# Mutating a nanobody against a HicB-like antitoxin domain protein

The target is a HicB-like antitoxin domain-containing protein from a Candidatus Rokubacteria bacterium: MPDDVEYKGWVIAAYSYPSDFGRWRPRAVVRIVAEGRLCIQAVPAPLDVTRATQEDAHAYAIEMAMKWIDEKG

The starting binder is this nanobody, numbered sequentially along its chain: QVQLVESGGGLVQAGGSLRLSCAASGFISGILLMGWYRQAPGKQRELVAAIDMGGLTEYADFVKGRFTISRGNAKNTVYLQMNSLSVEDTAVYYCATQVLTPEYFGLSVYWGQGTQVTVSS

In silico complex, binder last:
């Protein structure tokens, strides 16, 4: 996966997906291996959030995943 | 829909080895994780090993280095090399995958029909 981001022990990958009118919905997948256990979680954006390009949606998804990770703890 | 086909099960003597294979087909573009689970008679289905899209692996504690999960070049095939088998490894082994799909926010899980592994003493 190109462009994986490491953040506080998690690995973040963007998986934004198409929306209507050529727009993109941000979505990330976060994963961590702790004590030999692999945890994977999808982090979709709120449904009212879209971006004009895949690149912009990916950037949003990465920042959103970082916030999700921060709130976990 | 993702379809999973397991192969490689069978009867083996204790101390022996088997190599399980699982091939995914259908809507495979969202596969994030592939793995092996097993269910012995009278027990709940339990994780054996898993490998994610980046190559990170997880093994159950009972594996103790005896099994190795790996992914084929096409990344829609996984293998489980099982060495030093004992009668306690007798079970139906299932391939499973976690898939990120447009129809579901989050992860969907798909299962194979299973392949029997029987270890005789």
């Amino acid at each position: 996966m190109p462009d994986d981001v490491e953040y506080k022990g998690w690995v973040i990958a963007a998986y934004s997906y198409p929306s209507d009118f050529g727009r993109w919905r941000p979505r990330a997948v976060v994963r961590i291996v702790a004590e030999g256990r692999l945890c994977i979680q999808a982090v979709p954006a709120p449904l009212d959030v879209t971006r004009a390009t895949q690149e912009d949606a990916h950037a949003y998804a990465i920042e959103m995943a970082m916030k999700w990770i921060d709130e976990k703890g | 829909q993702v379809q999973l086909v397991e192969s490689g099960g069978g009867l083996v003597q204790a101390g022996g080895s088997l190599r399980l294979s699982c091939a995914a087909s259908g809507f495979i573009s969202g596969i994030l994780l592939m793995g092996w689970y097993r269910q012995a008679p009278g027990k709940q289905r339990e994780l054996v090993a898993a490998i994610d899209m980046g190559g990170l692996t997880e093994y159950a504690d009972f594996v103790k280095g005896r099994f190795t999960i790996s992914r084929g070049n096409a990344k829609n095939t996984v293998y489980l090399q099982m060495n030093s088998l004992s009668v306690e490894d007798t079970a139906v082994y299932y391939c499973a995958t976690q898939v990120l799909t447009p129809e579901y926010f989050g992860l969907s899980v798909y299962w194979g029909q299973g392949t029997q592994v029987t270890v005789s003493s």

Every structure and change in binding described here is predicted rather than measured.

1. The interaction made by the M53D mutant is predicted to lose strength against the starting design, our first reference. Met53 in CDR2 lies against target Tyr15, Val29 and Arg31, and the mutant cannot be placed reliably. A short carboxylate probably covers this largely nonpolar patch poorly, even with an arginine nearby.

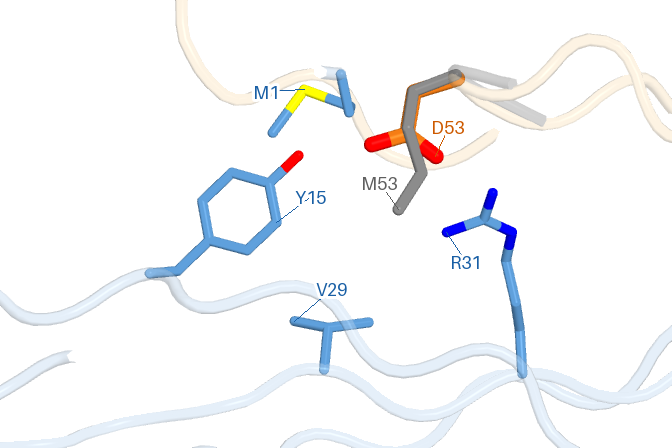
M53D laid onto the earlier pose, with the old side chain gray, the new one orange, and target Met1, Tyr15, Val29 and Arg31 blue. Only one of the repeated predictions is pictured each time, with dashes for its possible hydrogen bonds; the text follows the consensus of the predictions, so the two can differ.

2. Relative to the reference, L33I weakens the predicted association. Leu33 in CDR1 rests on target Ile40, while the mutant's binding mode is uncertain. The two side chains are similarly hydrophobic, so shape probably matters here.

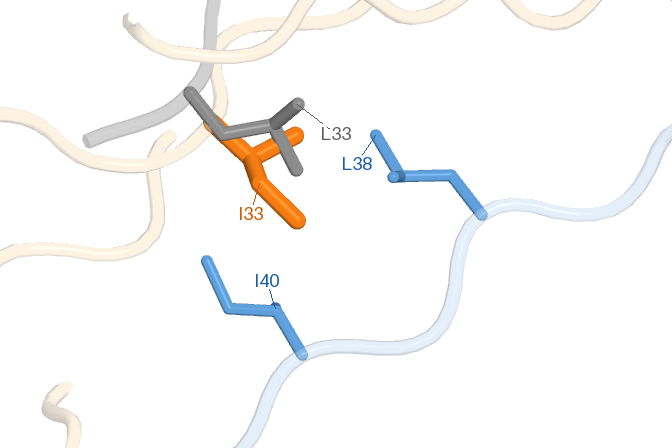
L33I beside target Leu38 and Ile40.

3. Predicted affinity for E58Y is improved, and this mutant becomes the reference. Glu58 in CDR2 contacts target Arg37 and Leu38, hydrogen bonding to the latter's backbone. Tyrosine gives up that bond but extends the packing to target Gly36, suggesting that a broad ring suits this surface. Binder Asp52 also gains target Val33, while binder Met53 leaves target Arg31.

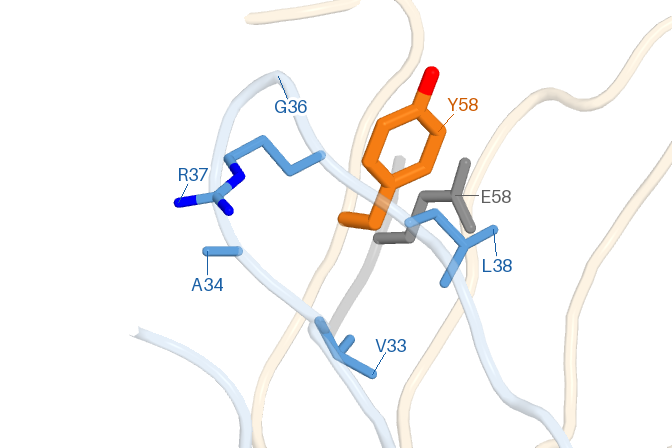
E58Y with target Val33, Gly36, Arg37 and Leu38.

4. With L33A/Y58F/Y104D, the modelled interaction loses much of its strength, and no dependable pose emerges. Alanine cuts back the side chain covering target Leu38 and Ile40, position 58 loses its hydroxyl, and a charge replaces a CDR3 ring that only grazes target Arg27. The lost packing is a plausible cause, but the mutations are not separated.

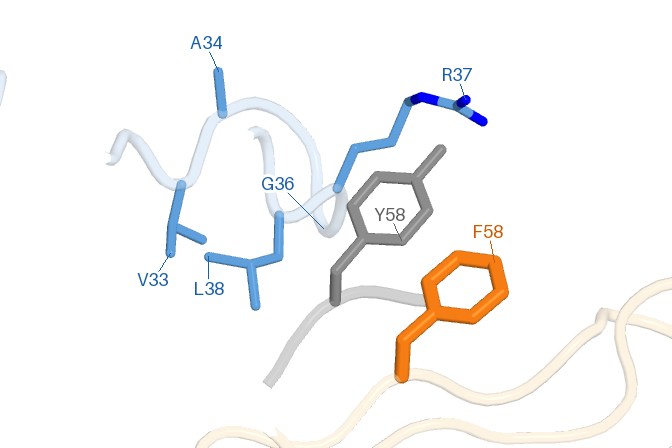
Y58F from the triple mutant, with target Val33, Gly36, Arg37 and Leu38.

5. Compared with the reference, D52W/L100I/T101N greatly weakens the computed association. In the reference, Asp52 forms a salt bridge with target Arg31, Leu100 in CDR3 sits on target Tyr15, Arg27 and Val29, and the binder's Thr101 backbone bonds to that same Arg27. The mutant's placement is unresolved, but tryptophan cannot make the salt bridge, and isoleucine may fit less well.

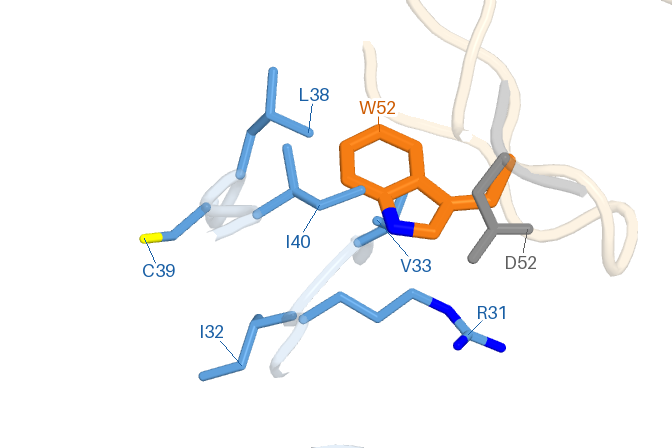
D52W laid onto the earlier pose, near target Arg31, Val33, Leu38 and Ile40.

6. Expected affinity for T101D is essentially unaltered, and the mutation is not kept. The backbone hydrogen bond from binder residue 101 to target Arg27 gives way to a glancing contact. Placing an acid near this arginine yields no salt bridge.

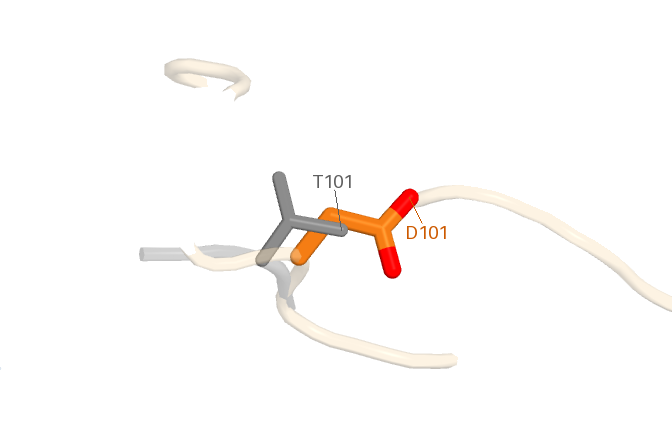
T101D, with no target residue close enough to draw.

7. The Y58N/L100G/F105S mutant makes a far weaker predicted interaction than the reference. It strips bulk from the contacts with target Gly36 to Leu38, with the patch around target Tyr15, and with target Pro44, respectively. No convincing pose remains, probably because so much packing surface disappears at once.

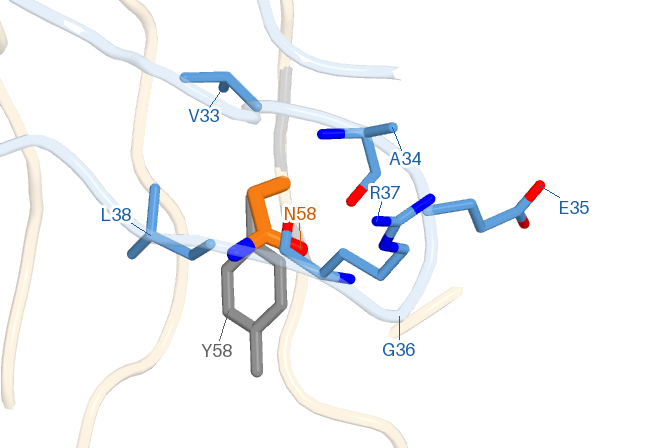
Y58N laid onto the earlier pose, beside target Val33, Gly36, Arg37 and Leu38.

8. Relative to the reference, Y58F alone weakens the modelled association. Tyr58 lies along target Gly36, Arg37 and Leu38, and removing just its hydroxyl leaves the pose uncertain. The hydroxyl seems to matter, though the contacts do not show why.

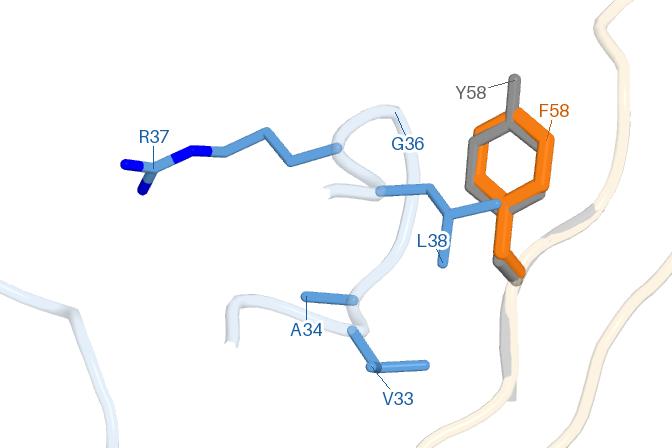
Y58F alone, laid onto the earlier pose near target Val33, Gly36, Arg37 and Leu38.

9. Predicted affinity for L33M is compromised. Leu33 touches both Leu38 and Ile40 of the target in this reference, whereas the methionine mutant has no well-defined placement. With isoleucine also disfavored, the site appears to prefer leucine's particular shape.

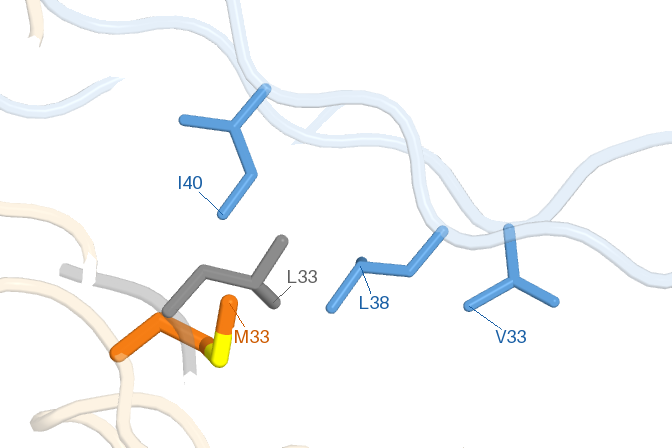
L33M with target Val33, Leu38 and Ile40.

10. The interaction made by L56I/Y58L/Q98Y roughly keeps the predicted strength of the reference, which stays in place. Gln98 in CDR3 only brushes target Ile40, while Tyr98 packs against target Leu38 and Ile40. In CDR2, residue 56 trades target Val33 for a light touch on target Arg31, and residue 58 moves from target Gly36, Arg37 and Leu38 onto Val33. Gains and losses may be cancelling.

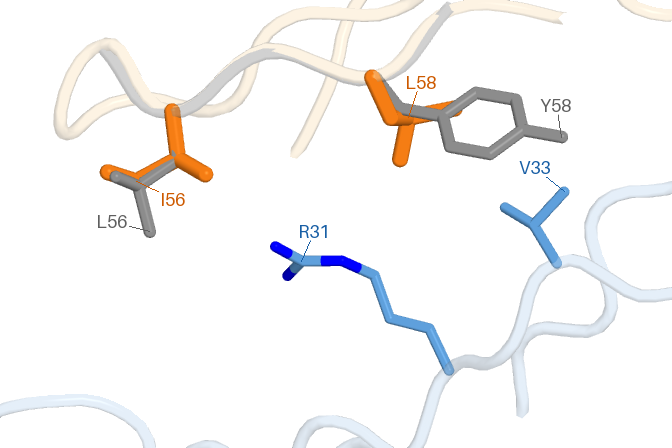
Y58L and L56I near target Arg31 and Val33, with the old binder laid onto the new pose.

11. Against the reference, L107V weakens the computed association. Leu107 in CDR3 reaches target Ile40 and Ala42, and the mutant cannot be positioned with confidence. In this background, the shorter valine may not reach that strand as well.

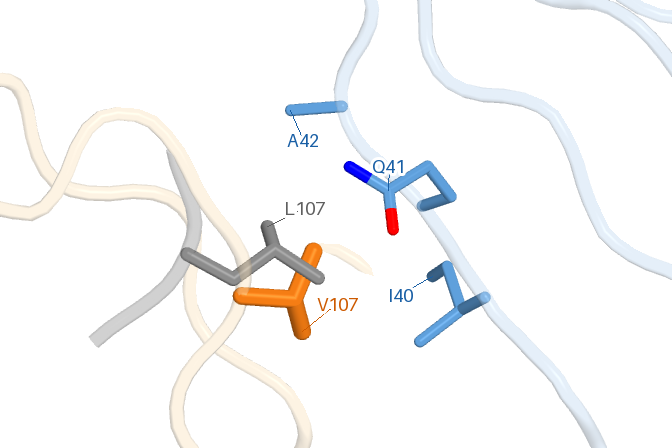
L107V beside target Ile40, Gln41 and Ala42.

12. Expected affinity for Y58M/Q98M/L100E is severely compromised, with no trustworthy pose. The binder loses the ring at 58, alters a marginal contact with target Ile40, and puts a charge where its Leu100 meets target Tyr15, Arg27 and Val29. Burying glutamate there could be costly despite the arginine, although its share is not isolated.

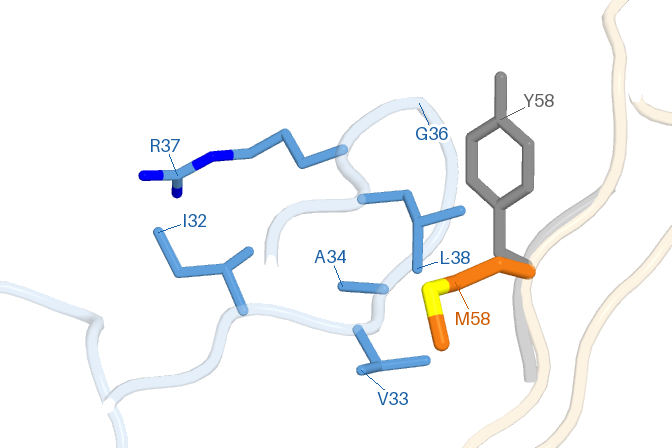
Y58M laid onto the earlier pose, with target Val33, Gly36, Arg37 and Leu38.

13. With Q98Y alone, the predicted interaction gains greatly in strength, giving a new reference, E58Y/Q98Y. Glutamine's slight contact with target Ile40 becomes aromatic packing across target Leu38 and Ile40, which probably covers these hydrophobic strand residues better. The pose shifts: binder Tyr58 now hydrogen bonds to target Arg31 and meets target Val33, which binder Asp52 and Leu56 release. Binder Leu32 leaves target Ile40, and binder Asp52 approaches the like charge of target Asp4. In hindsight, the accompanying CDR2 mutations probably masked this gain in mutant 10.

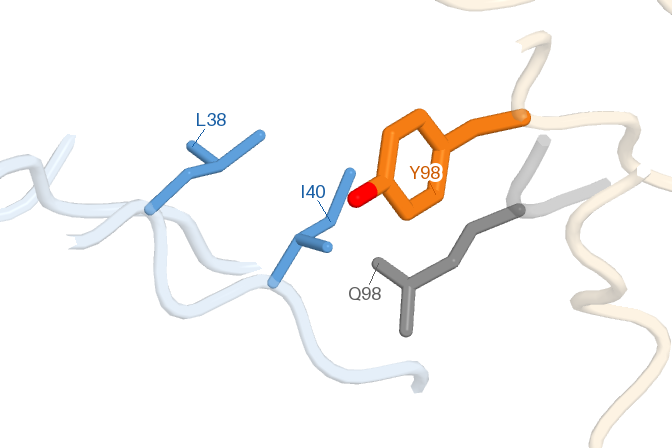
Q98Y with target Leu38 and Ile40.

14. Relative to the new reference, G30D greatly weakens the predicted association. Neither residue at this CDR1 position has a stable target contact. Yet in CDR3, Thr101 and Glu103 lose backbone bonds to target Arg27 and Tyr104 leaves target Pro44, while Phe105 gains target Tyr17. The effect looks indirect, perhaps through a loop conformation that needs glycine.

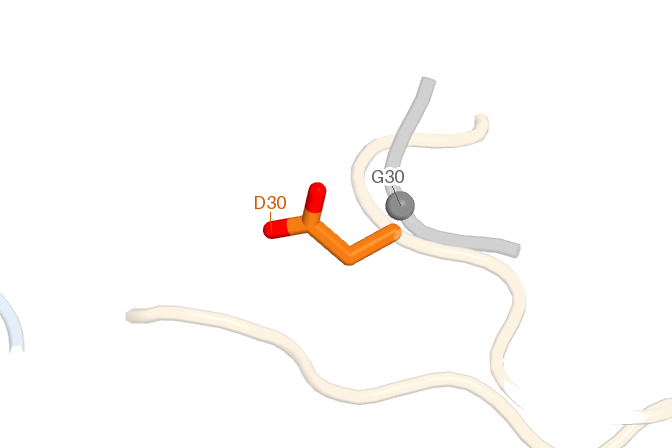
G30D, with no target residue within drawing range.

15. Computed affinity for G54S is about unchanged, so the reference stands. Gly54 in CDR2 just skims target Met1, and serine finds no lasting partner, so little appears to be lost or gained.

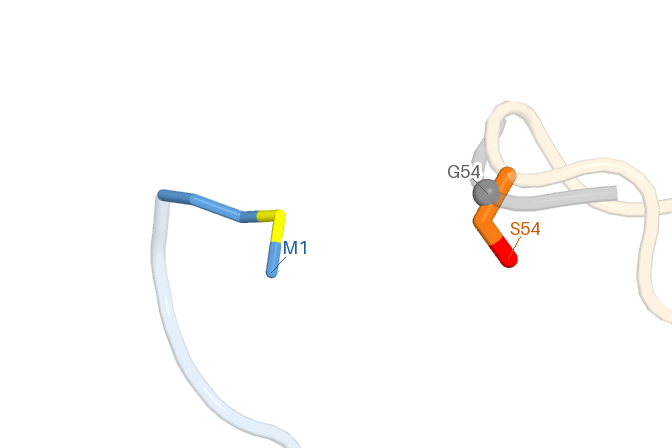
G54S near target Met1.

16. The modelled interaction of L56G/P102R/Y104F loses a great deal of strength against the reference. Residue 56 gives up a faint contact with target Arg31, and Arg102, like the proline, only grazes target Tyr17, Pro18 and Arg27. Binder Tyr104 rests on target Pro44 and Leu47, whereas phenylalanine scarcely reaches Pro44. Binder Glu103 and Phe105 also lose backbone bonds to target Arg27, suggesting that CDR3 sits less well.

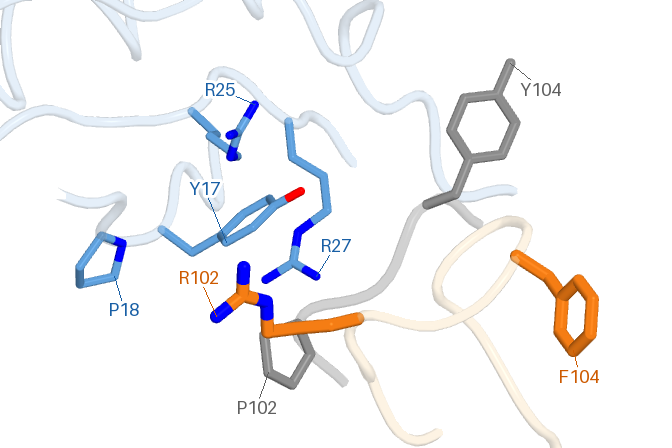
Y104F and P102R near target Tyr17, Pro18, Arg25 and Arg27, with the old binder laid onto the new pose.

17. Compared with the reference, E103Y weakens the expected association. This CDR3 residue keeps its backbone hydrogen bond to target Arg27, but binder Phe105 loses its own. The added bulk or missing charge may disturb how the loop meets the arginine.

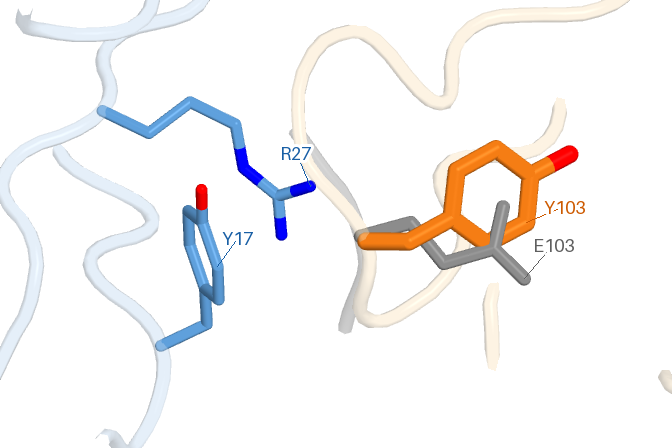
E103Y with target Tyr17 and Arg27.

18. Predicted affinity for L32F/Y58D/Y104V is reduced. In CDR1, Phe32 adds target Ile40 to leucine's contacts with target Tyr15 and Val29, and binder Asp58 replaces a hydrogen bond to target Arg31 with a salt bridge. However, Val104 abandons target Pro44 and Leu47, and its neighbors lose backbone bonds to target Arg27. The CDR3 losses may outweigh whatever the new contacts offer.

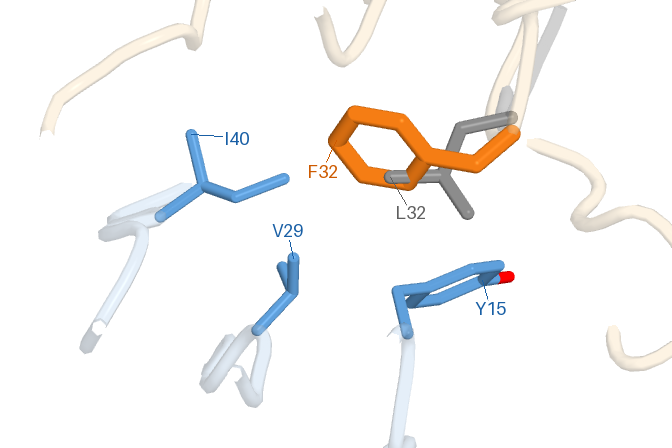
L32F beside target Tyr15, Val29 and Ile40.

19. The interaction made by L32V/G54S/L107V gains predicted strength, and this mutant becomes the reference. Val32 keeps target Tyr15 but releases Val29, Ser54 now hydrogen bonds to target Asp4, and Val107 adds target Ala42 to Ile40 and Gln41. Binder Leu33 gains packing against target Arg31 and Ile40, although hydrogen bonds are lost from binder Tyr58 to target Arg31 and from binder Thr101 and Glu103 to target Arg27. G54S was neutral alone and L107V unfavorable before Tyr98 arrived, so the benefit seems to depend on context and cannot be assigned to one mutation.

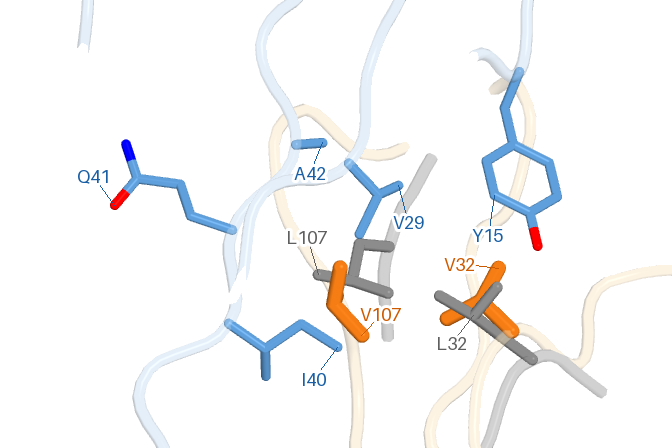
L107V and L32V with target Tyr15, Val29, Ile40, Gln41 and Ala42.

The best design overall carries L32V/G54S/E58Y/Q98Y/L107V, has a confidently modelled interface, and is predicted to bind far better than the start: QVQLVESGGGLVQAGGSLRLSCAASGFISGIVLMGWYRQAPGKQRELVAAIDMSGLTYYADFVKGRFTISRGNAKNTVYLQMNSLSVEDTAVYYCATYVLTPEYFGVSVYWGQGTQVTVSS

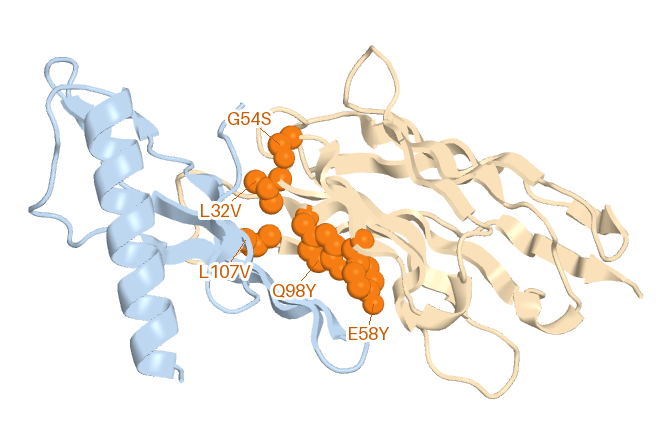
The final complex, with the target pale blue, the binder pale orange, and side chains that differ from the start as orange spheres.

The predictions favor a binder that covers the target's hydrophobic strand residues with well-fitted side chains. The clearest preference is tyrosine at binder position 98, over target Leu38 and Ile40, alongside leucine at 33. Tyrosine at 58, finally against target Val33, fares better than glutamate or phenylalanine. Binder Leu100 on target Tyr15, Arg27 and Val29, and binder Phe105 on target Pro44, also look worth keeping, though they were only changed in combinations. The same caveat applies to the salt bridge from binder Asp52 to target Arg31. Valines at binder positions 32 and 107 are favored as a set with Ser54, which bonds to target Asp4, once Tyr98 is present.

The predictions disfavor aspartate in place of binder Gly30 or Met53, isoleucine or methionine at 33, tyrosine at 103, and every combination tried that replaces binder Leu100 or Tyr104. Losing CDR3 backbone bonds to target Arg27 often accompanies weaker predicted binding, but the best design sheds some too, so a single hydrogen bond or salt bridge appears to be a poorer guide than the fit of the loops as a whole.